Side-chain swaps in a nanobody against bacterial MmcQ

The target was the bacterial protein MmcQ: MDKTALFTWLDQRFSTKPEYLFKKHPEYAVFRHLKNKKWYALYMEVYPSVFNIDKQETWPILNVKLNPELIELLRLQPGYYPAYHMNKNYWLSIHLTAITLEELIPLIEESYYLTMEKRKK

The starting nanobody, numbered sequentially rather than by an antibody scheme, was: EVQLVESGGGLVQPGGSLRLSCAASVLTFSYYYMSWVRQAPGKGLEWIGVISTDGSTDYNPSLKSLVTISRDNSKNTLYLQMNSLRAEDTATYYCARLIAIKGLLIYFVFGIWGQGTTVTVSS

In silico complex, binder last:
């Protein structure tokens, strides 16, 4: 999935804009809820060596938060890796060029749902 | 928030037919495999079947002759047609979203299920 298409879709679906919070990595983009400020996705461009894969070009990666049982199942498949920069028990790194939009959308929506909090009254 | 709303339940006589609906309030309905499950009083959940994004279906073999699942993506609606109903088909019926990744069927339980719709098969 193309970076521009992804960011456009996130804006249309969740009304969230990318936040560029990393001075050493200006291409990293955070997507967070407007209300509780929790992150539901992190876009990165990383060398696959962080996943023990010997490739010379960076990969577009999206980190999302998921149920740990789902993470364990997905890590068995190509294109899904233990989270880079985040808790590997609750986050998953997704190689954006290795998976389809149909596979990606439900995972992003689950991450958005899991990071949503309802106020206690 | 409620994202799935089941309807169409009620009292029906043995041998009767009933069509249940599941209205989805999410714009991304067409990206999900959808499933029906039921829970009879005092029993655990029983899987009824699944329908893929392209309309292909797979069913619990013990229920296959009684049920048909269909979907209308333009209306964000899932359907369950049930025929030749028996007293043991009395249950609360729920729809659920599933994720299919490279042939794996995975579903989420957090906030996805509605309240269900109750079917009572009785004289």
């Amino acid at each position: 999935m193309d970076k521009t298409a992804l960011f456009t879709w996130l804006d249309q679906r969740f009304s969230t804009k990318p936040e560029y919070l990393f001075k050493k990595h200006p291409e990293y983009a955070v997507f967070r809820h407007l209300k509780n400020k929790k992150w539901y996705a992190l876009y990165m461009e990383v060398y696959p060596s962080v996943f023990n894969i010997d490739k010379q070009e960076t990969w577009p990666i999206l980190n999302v938060k998921l149920n740990p049982e789902l993470i364990e199942l997905l890590r068995l498949q190509p294109g899904y890796y233990p989270a880079y920069h985040m808790n590997k028990n609750y986050w998953l790194s997704i190689h954006l060029t290795a998976i389809t939009l149909e596979e990606l959308i439900p995972l992003i929506e689950e991450s958005y749902y899991l990071t949503m909090e309802k106020r206690k009254k | 928030e409620v994202q799935l709303v089941e309807s169409g339940g009620g009292l029906v006589q043995p041998g009767g037919s009933l069509r249940l609906s599941c209205a989805a309030s999410v714009l991304t309905f067409s990206y999900y495999y959808m499933s029906w499950v039921r829970q009879a009083p005092g029993k655990g959940l029983e899987w009824i079947g699944v329908i893929s994004t392209d309309g292909s279906t797979d069913y619990n073999p013990s229920l296959k002759s009684l049920v048909t699942i269909s979907r209308d993506n333009s209306k964000n609606t899932l359907y369950l047609q049930m025929n030749s109903l028996r007293a043991e088909d009395t249950a609360t019926y729920y729809c659920a979203r599933l994720i299919a990744i490279k042939g794996l069927l995975i579903y989420f339980v957090f906030g996805i299920w509605g309240q269900g719709t109750t079917v009572t098969v009785s004289s």

All structures and outcomes here were computed, and none was checked by experiment.

Trial 1 combined Tyr32His in CDR1 with Ile99Phe and Ile101Arg in CDR3. Tyr32 had hydrogen-bonded to target Glu109 and, like Ile99, rested on target Pro106, while Ile101 lay against target Leu74 and Glu103. The variant ranked worse, so the start remained the parent, the design on which further swaps were made. No reliable binding position emerged to explain why.

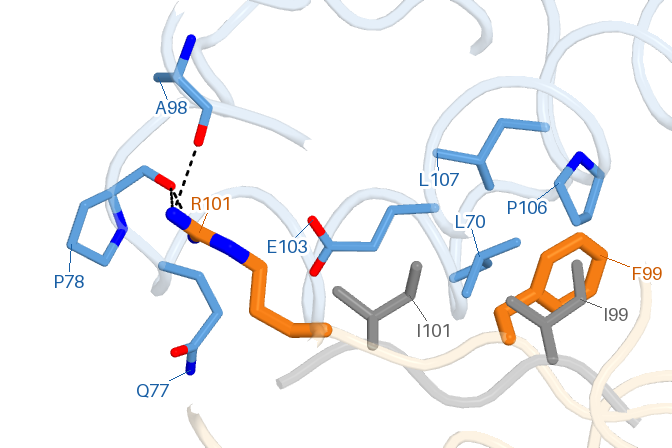
Ile101Arg and Ile99Phe near target Leu70, Glu103 and Pro106, with old side chains gray, new ones orange and target residues blue. Throughout, dashed lines are the polar contacts of just the one model drawn; the text counts only contacts that most of the models share.

Trial 2 made Thr28Ser in CDR1, Thr53Lys in CDR2 and Val109Thr in CDR3. Only Thr28 had made steady contact, touching target Ile105 and hydrogen-bonding to Glu109. The set was predicted to improve binding and became the parent. Ser28 kept the hydrogen bond, Lys53 formed a salt bridge with target Glu102, and binder Phe110 reached target Asn67 and Leu70. The added contacts may have helped, but no single swap could be credited.

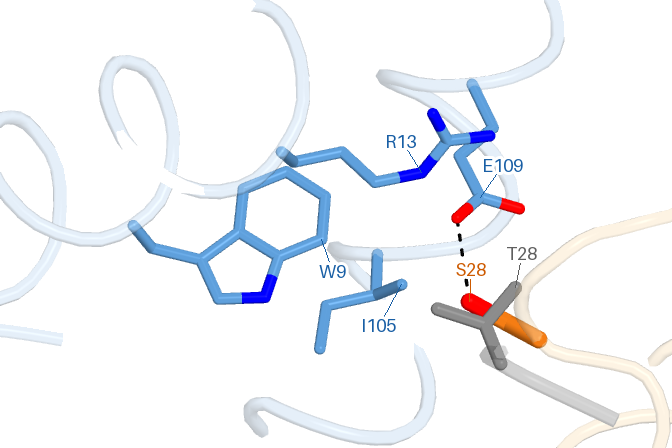
Thr28Ser beside target Arg13, Ile105 and Glu109.

Trial 3 tried Ala100Asn in CDR3, where alanine had only grazed target Glu103. It ranked better and was kept. Asparagine merely brushed target Glu102 and Glu103, and binder Lys102 lost a backbone hydrogen bond to the latter, so the contacts did not explain the gain.

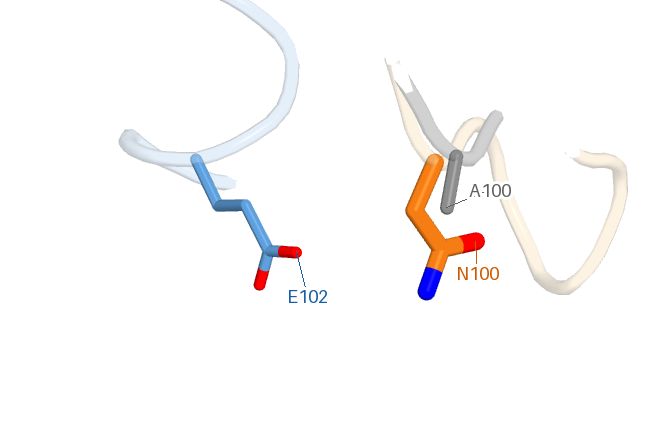
Ala100Asn near target Glu102.

Trial 4, Phe108Ile, replaced a CDR3 ring that had leaned on target Leu70 and Glu110. The swap was computed to be favorable and was carried forward. Isoleucine sat against target Pro106 and Glu110, while binder Val26 gained backbone hydrogen bonds to target Arg13 and Tyr113. A smaller side chain may have let CDR1 settle closer.

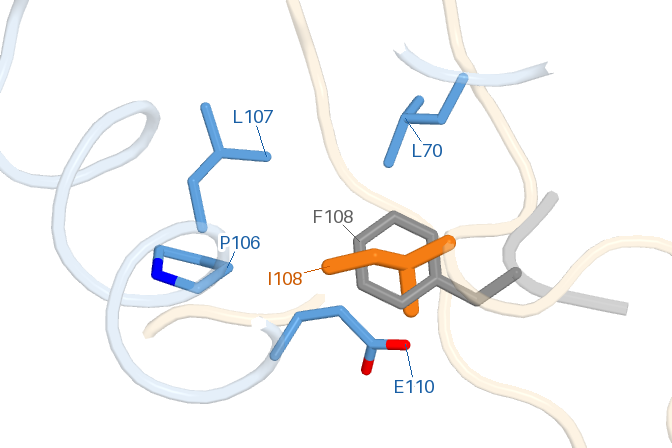
Phe108Ile among target Leu70, Pro106, Leu107 and Glu110.

Trial 5 tested Ile99Phe alone, where isoleucine now touched target Pro106 and Leu107. It ranked worse than the parent. The ring also reached target Leu70 and Glu110, but binder Val26, Tyr31 and Ile108 each lost some packing. Its bulk probably won local contact at the expense of the wider fit.

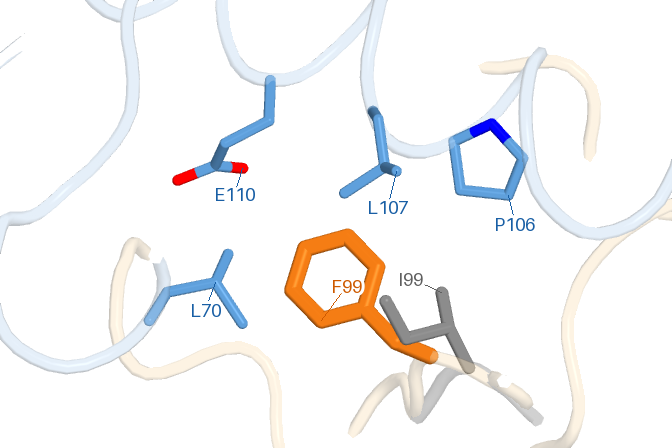
Ile99Phe among target Leu70, Pro106, Leu107 and Glu110.

Trial 6 was Ile101Leu, at a residue nestled among target Leu74, Gln77, Tyr80 and Glu103. It was predicted to impair binding severely. Leucine retained only Leu74 and Tyr80, and binder Val26 lost its hold on target Tyr113. Since these side chains are isomers, the site apparently depended on shape as well as hydrophobicity.

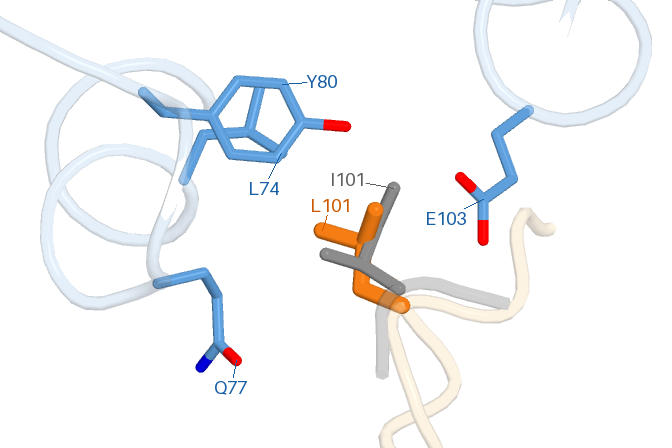
Ile101Leu with target Leu74, Gln77, Tyr80 and Glu103.

Trial 7 joined Val26Trp and Leu27Lys in CDR1 with Lys102His in CDR3. Val26 had bonded through its backbone to target Arg13 and Tyr113, which Leu27 only skimmed. Lys102 had touched target Pro78, hydrogen-bonded to the Ala98 backbone and formed a salt bridge with Glu103. The combination ranked far worse. Trp26 and Lys27 hardly met the target, and His102 shifted to target Gln77 and the Pro78 backbone. Lost polar bonds in either loop could have been responsible.

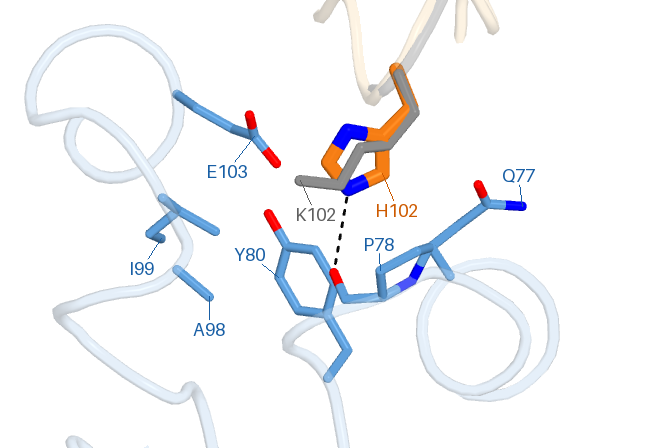
Lys102His near target Gln77, Pro78, Ala98 and Glu103.

Trial 8, Ser28Ala, removed a hydroxyl that had hydrogen-bonded to target Glu109. This was expected to hurt. Alanine kept the backbone bond to Glu109, but binder Val26 lost its backbone bonds as neighboring Leu27 gained others. The hydroxyl probably helped hold CDR1 in position.

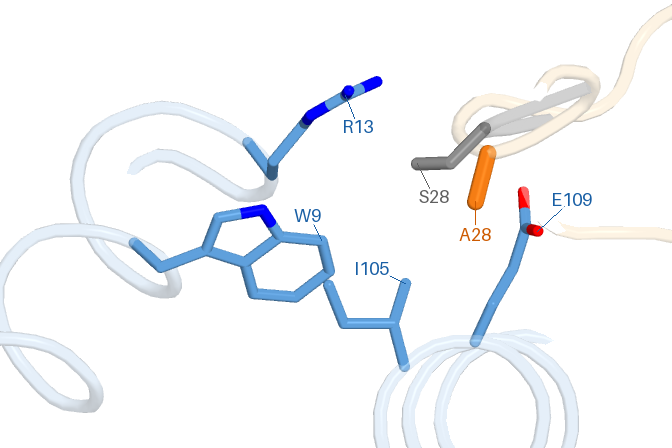
Ser28Ala beside target Arg13, Ile105 and Glu109.

Trial 9 put Asn100Phe, Ile108Phe and Phe110Trp into CDR3. Asn100 had grazed target Glu103, Ile108 had touched target Pro106 and Glu110, and Phe110 had covered target Glu69, Leu70 and Leu73. Together they were computed to be strongly unfavorable. Phe100 found no steady partner, Phe108 spread onto target Leu70 and Leu107, and Trp110 kept only target Glu69. The loop may have become too bulky, consistent with trial 4.

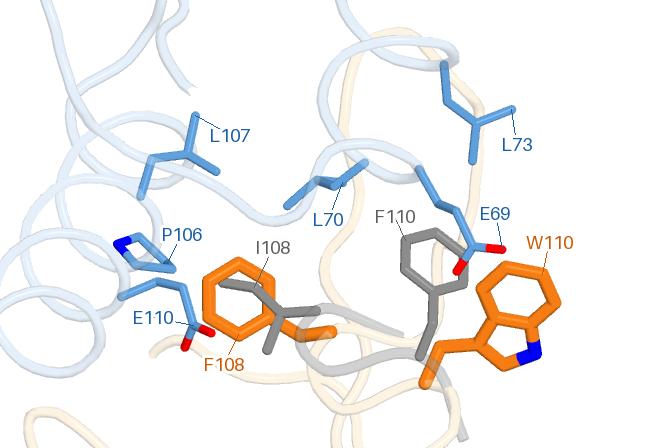
Ile108Phe and Phe110Trp near target Glu69, Leu70, Leu73 and Pro106.

Trial 10 made Tyr32Met, where tyrosine still rested on target Pro106 and bonded to Glu109. The result ranked worse. Methionine made no steady contact, and binder Tyr31 and Ile108 lost some packing. A flexible chain seemingly could not replace a rigid ring tipped with a hydroxyl.

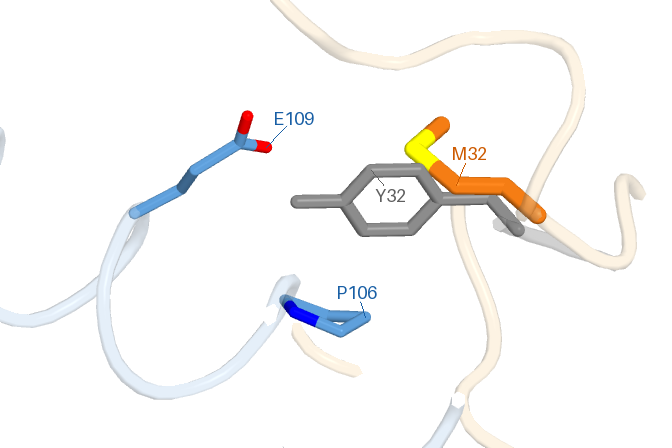
Tyr32Met with target Pro106 and Glu109.

Trial 11, Ile101Trp, returned to the isoleucine held by target Leu74, Gln77, Tyr80 and Glu103. It was expected to hurt badly. The nanobody could not be placed with confidence, perhaps because the large indole did not fit the site.

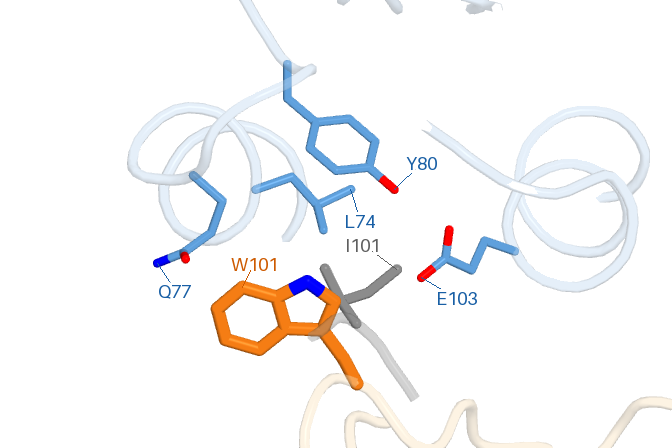
Ile101Trp with target Leu74, Gln77, Tyr80 and Glu103.

Trial 12 was Lys102Leu, replacing the lysine that engaged target Pro78, Ala98 and Glu103. It ranked far worse than the parent. Leucine touched only target Gln77. With no charged amine, it could supply neither the salt bridge nor the hydrogen bond, which likely accounted for the drop.

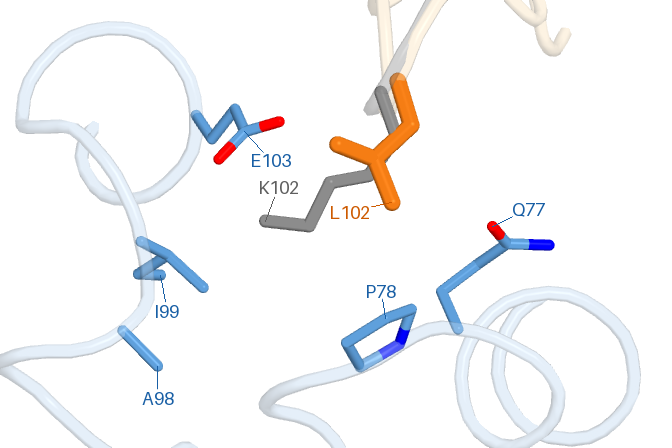
Lys102Leu near target Gln77, Pro78, Ala98 and Glu103.

Trial 13 tried Lys53Ser, at a lysine that by now lay against target Glu102 without a salt bridge. The swap was predicted to improve binding and gave the new parent. Serine hydrogen-bonded to Glu102, and binder framework residue Val2 met target Tyr113, although binder Ile108 left target Pro106. A short, well-placed donor apparently served better than a long, mobile one.

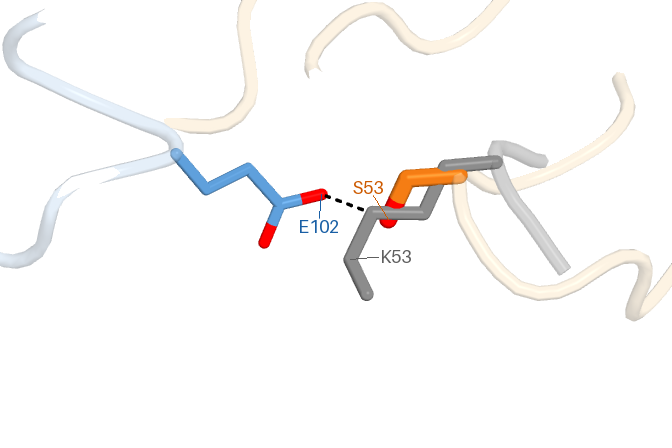
Lys53Ser beside target Glu102.

Trial 14 combined Val26Ile, Tyr31Ile and Ile101Val. Val26 had engaged target Arg13 and Tyr113, Tyr31 in CDR1 had covered target Leu101, Ile105 and Pro106, and Ile101 had filled its site by target Leu74. The set was computed to be highly unfavorable. Ile26 had no steady contact, Ile31 lost target Leu101, and Val101 lost target Glu103. Any of these losses could have contributed.

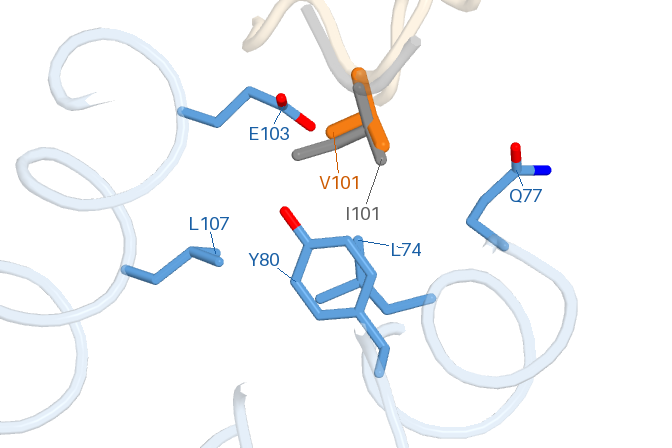
Ile101Val with target Leu74, Gln77, Tyr80 and Glu103.

Trial 15 isolated Tyr32His, at the tyrosine spanning target Pro106 and Glu109. Binding was predicted to be greatly impaired. Histidine stayed on Pro106 but made no bond to Glu109, and binder Tyr31 and Phe110 lost some packing. The shorter side chain probably could not reach the carboxylate.

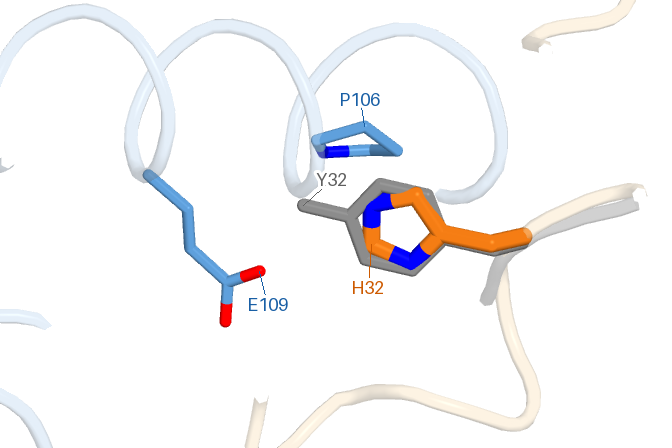
Tyr32His with target Pro106 and Glu109.

Trial 16 made Ser28Asp, where serine now hydrogen-bonded to target Arg13 and Glu109. It ranked far worse. Aspartate held no steady contact, and binder Val26 lost its backbone bonds, despite new CDR3 packing on target Gln77. Repulsion from target Glu109 was a likely cause.

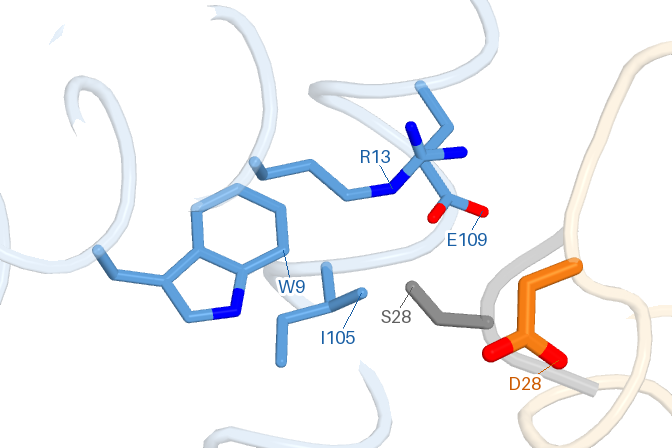
Ser28Asp beside target Arg13, Ile105 and Glu109.

The best design overall came from trial 13 and carried Thr28Ser, Thr53Ser, Ala100Asn, Phe108Ile and Val109Thr. It ranked far better than the start, and its interface was predicted with moderate confidence.

Its sequence was: EVQLVESGGGLVQPGGSLRLSCAASVLSFSYYYMSWVRQAPGKGLEWIGVISSDGSTDYNPSLKSLVTISRDNSKNTLYLQMNSLRAEDTATYYCARLINIKGLLIYITFGIWGQGTTVTVSS

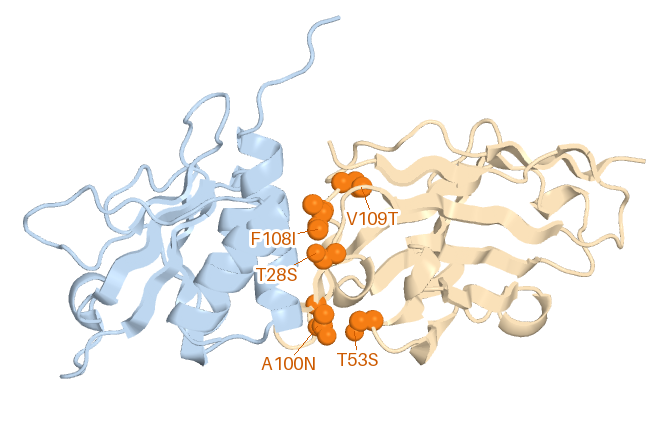
The final complex, with the target pale blue, the binder pale orange and side chains that differ from the start as orange spheres.

Against MmcQ, the predictions favored closely fitted hydrophobic side chains flanked by polar partners for the target's glutamates. In CDR3, that meant isoleucine at 101 against target Leu74 and Tyr80, lysine at 102 for target Glu103, and isoleucine rather than phenylalanine at 99 and 108. Asparagine was preferred to alanine at 100 for no evident reason. Binder Arg97 paired with target Glu110 but was never varied.

In the other loops, the predictions favored hydroxyls: Tyr32 and Ser28 for target Glu109, and Ser53 for target Glu102. Binder Val26 and Tyr31 also carried contacts, though they were swapped only in groups. The changes to avoid were extra aromatic bulk in CDR3, a different shape at 101, an acid at 28, and loss of the polar bonds from Tyr32 or Lys102.